A histidine lies amid the helical surface of this target, a SprT-like domain-containing protein, with a ring that can either rest against nonpolar side chains or form hydrogen bonds. The binder, an 84-residue miniprotein, starts with a four-stranded sheet laid across it. Nothing here is measured in a lab: the structures are computed, and so is every effect.

Target sequence: MLRDRKRVIGTLDERIKLHQAAGDVLERMGASGIFSEEDIVSLQTAILGFLREPEPRLLGICSYSRDHRKATNAGERTWRILVKRSMIHDNDGELEATLYHEFLHAVLGHDEGHGQAFQNHEALWPLGR

Starting binder: MRSMKIIKITLTSPEGNKRVGTVVAIIWLLKKGAVIFLFFADEDDNVLLEKKVRLKEFNGKAIRRAIRDFVREARRYLRRRRRR

Predicted complex (target, then binder):
Amino acid sequence: MLRDRKRVIGTLDERIKLHQAAGDVLERMGASGIFSEEDIVSLQTAILGFLREPEPRLLGICSYSRDHRKATNAGERTWRILVKRSMIHDNDGELEATLYHEFLHAVLGHDEGHGQAFQNHEALWPLGR
Amino acid sequence: MRSMKIIKITLTSPEGNKRVGTVVAIIWLLKKGAVIFLFFADEDDNVLLEKKVRLKEFNGKAIRRAIRDFVREARRYLRRRRRR
Repeated sequence: MLRDRKRVIGTLDERIKLHQAAGDVLERMGASGIFSEEDIVSLQTAILGFLREPEPRLLGICSYSRDHRKATNAGERTWRILVKRSMIHDNDGELEATLYHEFLHAVLGHDEGHGQAFQNHEALWPLGR
Repeated sequence: MRSMKIIKITLTSPEGNKRVGTVVAIIWLLKKGAVIFLFFADEDDNVLLEKKVRLKEFNGKAIRRAIRDFVREARRYLRRRRRR
């Protein structure tokens, strides 16, 4: 359903670059052999966007879309991943590292948080590149 | 990167060929089906509409229809905004 919203954060070019960066991260994750195809496909369908604050406290967040009729369903998960907008214009790899960080929250689950499994997986970035 | 395609469509006015906006479709071709992220921006590059379409089967006609329907929505949005 198309919503008549006041404003979508970011320009078209910034949105293209965000999806390209996410594509690069997902390509590395797929090539690593660590993540299942189901996980990669789930992340490819995630809703990507930008945090509204110009200087947010966090560089990114990972949440999931809530439908009160289907609040949690492993086969129908829809993730929402928002990142700091200005990282699009930096050329220092932080956008990609942040996207990987948020993708790990989706794959490993909210209960893992920043636990040992999360830290072990995050330490593998940039996954052989 | 892999299996991703980007399509840009410039929207022009019927009378003067003036650019009134741009539609971008970002298409992921999956093993089974596709996901399409659609965005519309006006002539000032303000993104005003976004939509996600998930297709369970790969189908070129369905992809083209999804894009066409979104372009029609964008044109309808522009007409509604101009009625005042």

The histidine is target H19. Target residues are always labelled as such, and all others belong to the binder. Each step mutates the template, the best design so far, and is compared with it.

Q: What does V24L+V47Y do to the starting design?

A: The pair is predicted to bind worse and is dropped. On strand 2, leucine keeps the valine's contacts with target L12 and I16. Loop residue V47 nestles against target V8, T11 and L12, with a backbone hydrogen bond to that V8. Tyrosine loses the bond and touches only target V8 and R15, while R2 shifts its salt bridge from target E27 to E37. The ring may be too bulky for the loop's niche, though neither mutation is tested alone.

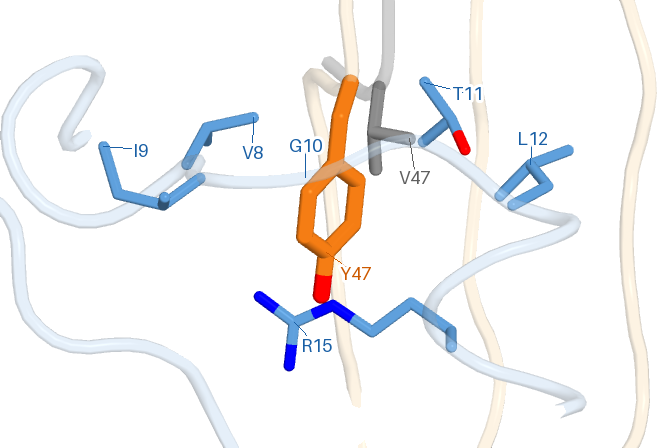
V47Y beside target V8, T11, L12 and R15, with the old side chain gray, the new one orange and target residues blue. Only one of the repeated predictions is pictured each time, with dashes for its possible hydrogen bonds; the text goes by what most predictions agree on, which may be fewer bonds.

Q: How does F37M+V47W fare?

A: Predicted affinity decreases sharply, and the template stays. No reliable pose emerges, so only the old contacts can guide us. F37, on strand 3, spans target H19, T45 and A46. Trading its flat ring for a flexible chain, or crowding position 47 with tryptophan, could each unseat the sheet.

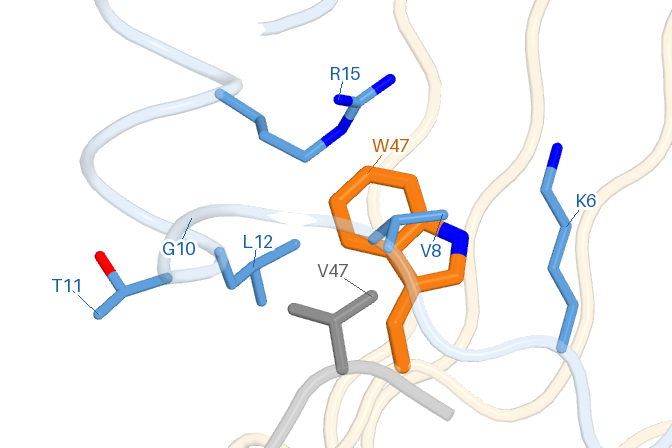
V47W with target V8, T11, L12 and R15.

Q: What follows from I26V+R80H?

A: This design underperforms badly in silico and is set aside. I26, on strand 2, touches target I16 and H19. Valine, a carbon shorter, keeps only the histidine, and I6 also loses target I16. On the binder's helix, H80 gives up the arginine's salt bridge to target D4. Thinner nonpolar cover over target I16 is a plausible cause, but the two mutations are not separated.

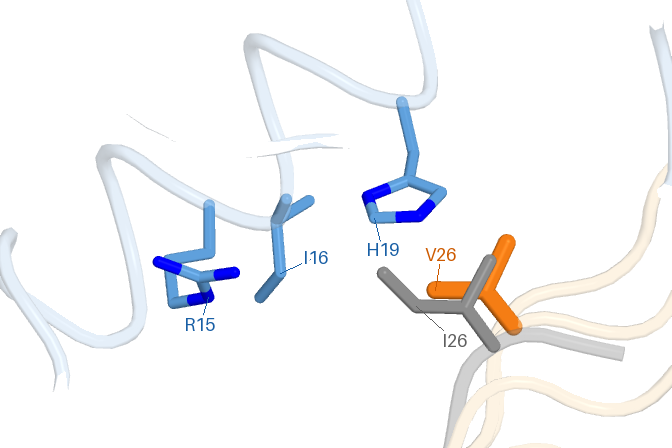
I26V near target R15, I16 and H19.

Q: What is the effect of A41L+E73V?

A: It is strongly negative in the prediction, so neither mutation is kept. A41, on strand 3, lies against target L12, while helix residue E73 has no lasting target contact. The mutant cannot be placed with confidence. Leucine may overfill an alanine-sized space, or valine, a poorer helix former, may disturb the fold.

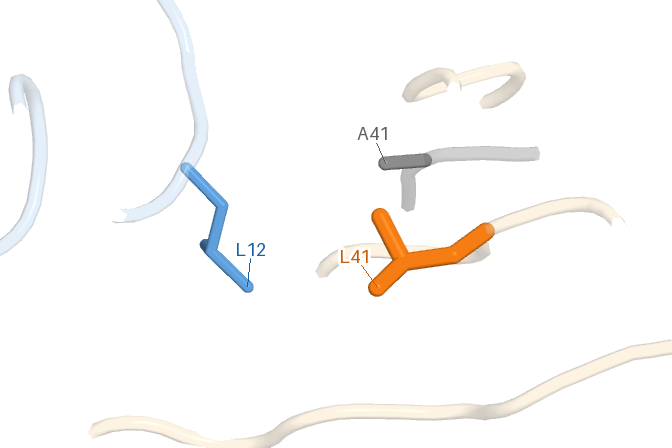
A41L next to target L12.

Q: What happens with R80E alone?

A: The binder is predicted to bind better, and R80E enters the template. The charge reversal removes the salt bridge to target D4, and glutamate finds no steady partner on the target, so the contacts do not explain the gain. One possibility is that it eases repulsion within the arginine-rich helix.

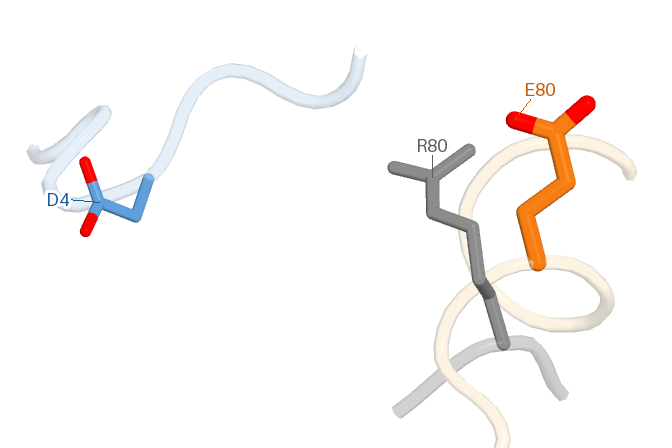
R80E and target D4.

Q: How does I6E+V53L compare with this template?

A: It is predicted to bind far more weakly, with no trustworthy pose, and is discarded. I6, on strand 1, rests against target I16 and Q20, whereas V53, on strand 4, makes no steady target contact. Burying a charge beside target I16 is probably costly, although a contribution from V53L cannot be excluded.

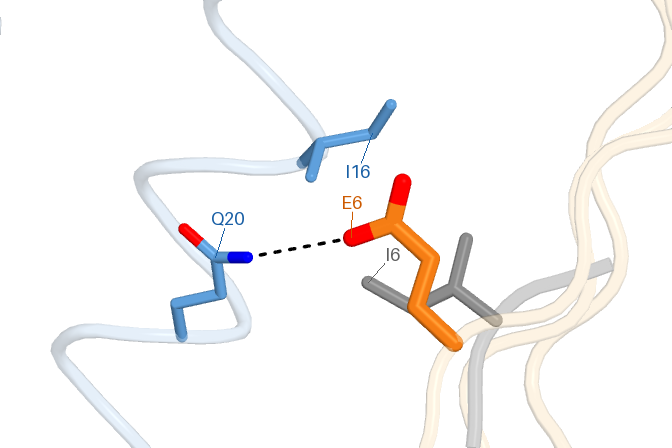
I6E with target I16 and Q20.

Q: What does I26T do by itself?

A: Predicted affinity falls steeply, and isoleucine stays. The model no longer settles on a pose. Threonine keeps the branched shape but is shorter and carries a hydroxyl. Together with the valine variant, this suggests that the surface formed by target I16 and H19 needs a full-sized nonpolar partner.

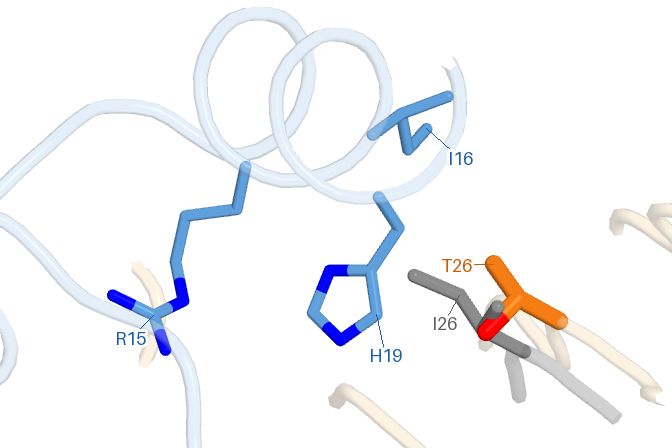
I26T beside target R15, I16 and H19.

Q: Where does W28Y+V47A lead?

A: The predicted effect is strongly negative, and the template is unchanged. On strand 2, W28 lies over target G23, while tyrosine instead forms hydrogen bonds with target H19, including its backbone. Alanine at 47 keeps target V8 but loses target T11, L12 and the backbone bond, and K31 loses a contact with target E37. With larger and smaller replacements both appearing in weaker designs, valine may be the size that suits position 47, though each came with another mutation.

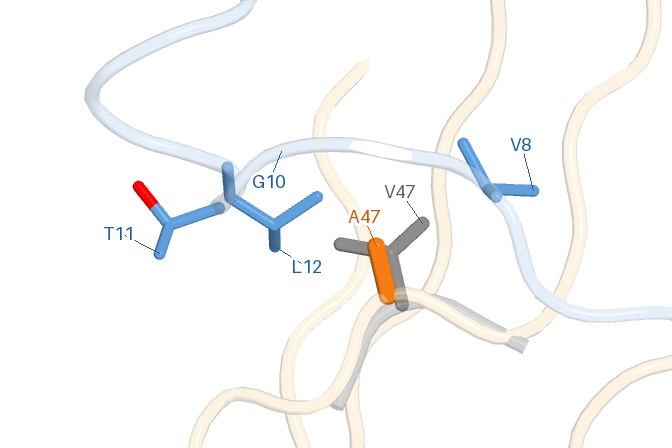
V47A among target V8, G10, T11 and L12.

Q: What comes of M1Q+L55F?

A: Predicted binding is about the same, so the template is retained. Glutamine lets go of the contact between M1 and target E27, and position 55, on strand 4, engages the target with neither side chain. The contact at the binder's tip seems dispensable.

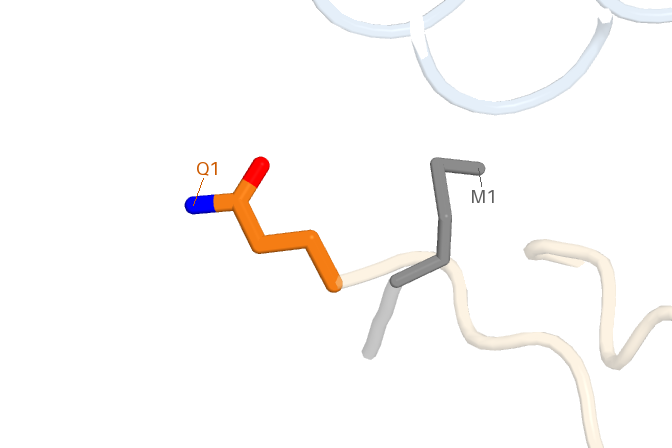
M1Q, with the old binder laid onto the new pose and no target residue close enough to draw.

Q: How does I26L+D45N perform?

A: It underperforms in silico and is not adopted. Leucine still touches target I16 and H19, but I6 loses target I16. Loop residue D45 only grazes target T11 and L12, whereas N45 makes a backbone hydrogen bond with that L12. Meanwhile V47 loses its backbone bond to target V8, and K8 its salt bridge to target D13. Either altered branching at 26 or a shifted loop could be responsible.

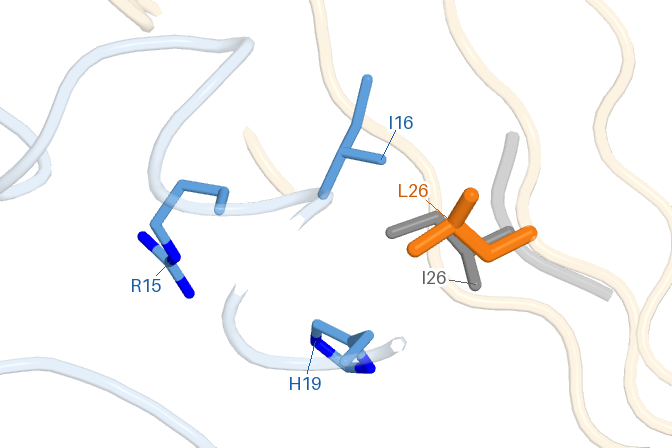
I26L near target R15, I16 and H19.

Q: What is the result of F37M+R54M?

A: The design is predicted to bind much worse and goes no further. M37 merely brushes target H19 and Q44, where the ring covered target H19, T45 and A46. On strand 4, M54 keeps the arginine's contact with target T45. V47 gains target R15, but M4 loses target H19 and L30 loses target Q44. Both designs containing F37M fall steeply, which points to the ring as a support for the interface without isolating it.

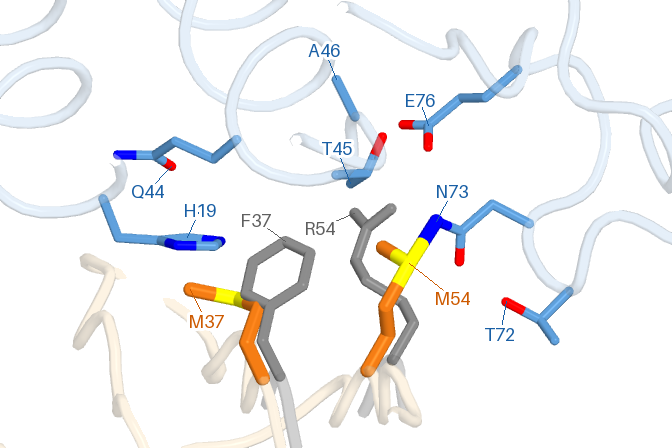
F37M+R54M with target H19, Q44, T45 and A46.

Q: What does L29P+K31R bring?

A: Predicted affinity increases, and both mutations join the template. L29, at the end of strand 2, has no steady target contact, while proline lightly touches target Q44. In the following loop, arginine preserves the lysine's salt bridge to target E37, and nearby W28 gains target L26. Proline may stiffen the turn, or arginine may suit the acid better, and the credit cannot be divided.

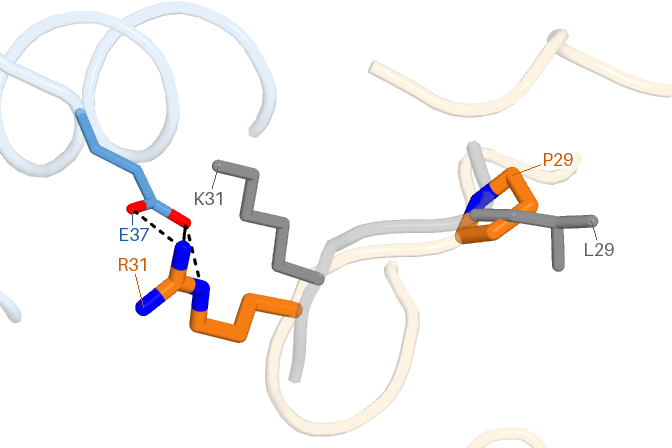
L29P+K31R with target E37.

Q: Does R64A change anything?

A: Predicted affinity holds about level, and the mutation is left out. Neither side chain at this helix position makes a lasting target contact, which fits the lack of change.

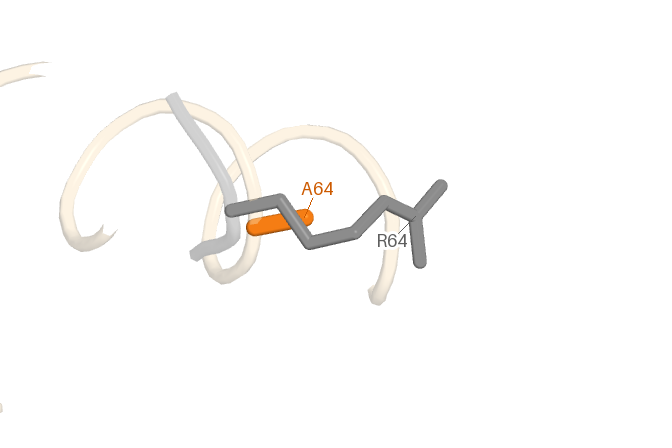
R64A, with no target residue near enough to draw.

Q: How does W28Q+F39Y turn out?

A: It outperforms the template in silico and replaces it. Glutamine keeps target Q44 but gives up the tryptophan's contacts with target G23 and L26. On strand 3, tyrosine stays against target R15 and H19, loses target L12, and adds a hydrogen bond to the histidine. K52 also loses a contact with target T45. A polar bond from a ring already in place may explain the gain, but so might shedding the bulky tryptophan.

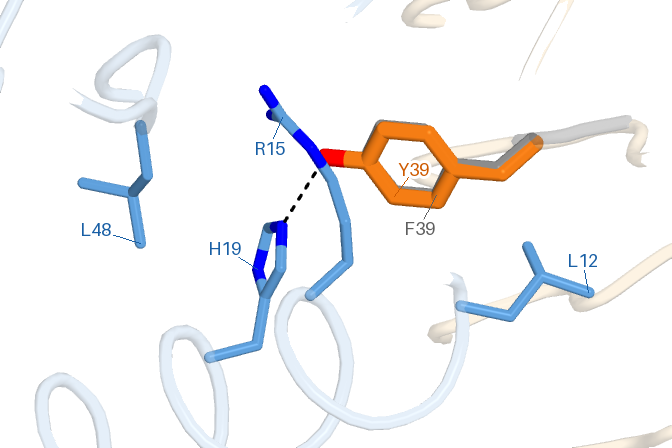
F39Y with target L12, R15, H19 and L48.

Q: What about R54V+R84I?

A: The predicted effect is neutral, and the template stands. Valine loses the contact with target T45. At the binder's end, isoleucine touches target L2, where arginine only skimmed target D4. These peripheral changes either matter little or cancel.

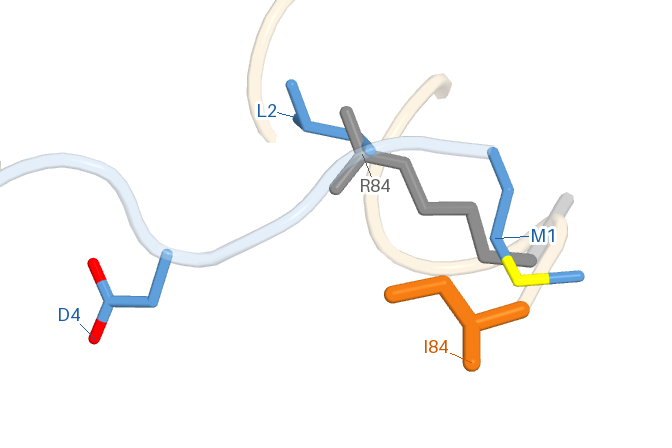
R84I near target M1, L2 and D4.

Q: What does M1N+R84H do?

A: It is predicted to bind about as well, and is not carried forward. N1 drops the methionine's contacts with target L26 and E27, and H84 has no steady partner. The salt bridge from E50 to target R15 also disappears, suggesting that neither it nor the chain ends contribute much.

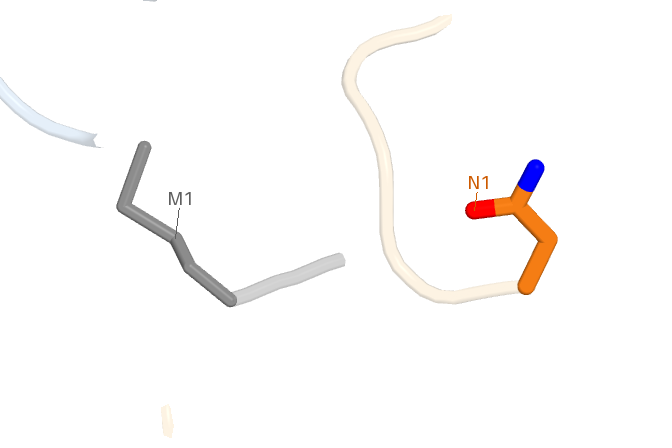
M1N, with the old binder overlaid on the new pose and no target residue within drawing range.

Q: How does L48Y+E50F compare?

A: It performs comparably in silico, so the template remains. On strand 4, position 48 goes from grazing target V8 to lying against target R7. F50 exchanges the glutamate's contact with target V8 and salt bridge to target R15 for contact with target I47. Y39 gains target L12, and K52 regains contact with target T45. This edge seems to accept either charged or aromatic chemistry.

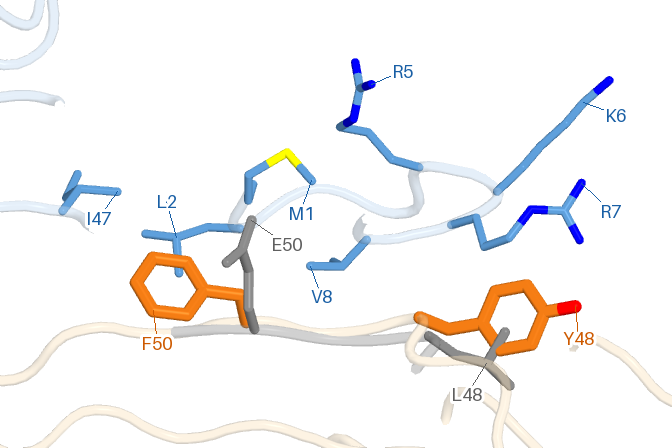
L48Y+E50F with target R7, V8 and I47.

Q: What is the outcome of M1G+R54L?

A: Predicted binding is essentially unchanged, and neither mutation is kept. Glycine gives up target L26 and E27, leucine only brushes target T45 and E76, and E50 again loses its salt bridge. Positions 1 and 54 both appear tolerant.

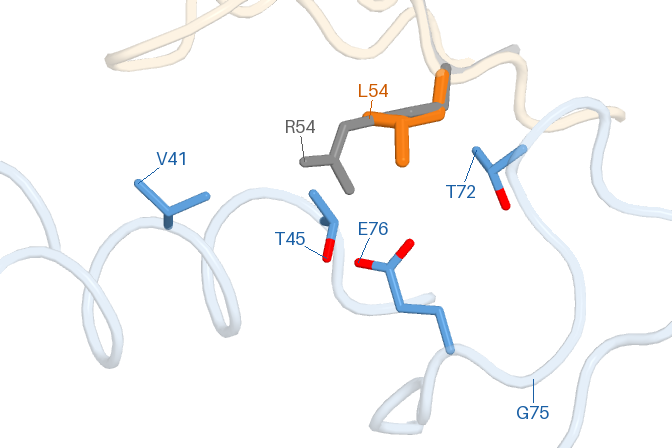
R54L near target V41, T45 and E76.

The best design overall carries L29P+K31R, W28Q+F39Y and R80E. It is predicted to bind far more tightly than the start, with a confidently modelled interface.

Final binder: MRSMKIIKITLTSPEGNKRVGTVVAIIQPLRKGAVIFLYFADEDDNVLLEKKVRLKEFNGKAIRRAIRDFVREARRYLRERRRR

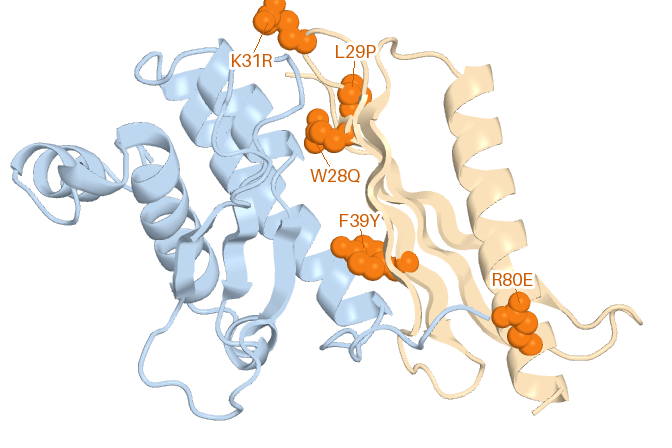
The final complex, with the target pale blue, the binder pale orange and side chains that differ from the start as orange spheres.

For this target, the predictions favor a closely fitted, mostly nonpolar sheet over target L12, I16 and H19. The clearest preference is isoleucine at 26. Mutations made in pairs also support isoleucine at 6, phenylalanine at 37 reaching target T45 and A46, small alanine at 41, and valine at 47 against target V8, T11 and L12. Around that core, the favored design has tyrosine at 39 hydrogen-bonded to target H19, glutamine at 28 and proline at 29 by target Q44, arginine at 31 paired with target E37, and glutamate at 80.

The predictions argue against polar or charged groups facing target I16, losing the ring at 37, and resizing 41 or 47. Positions 1, 48, 50, 54, 55, 64 and 84 tolerate the mutations tried, and the salt bridges to target D4 and R15 appear expendable.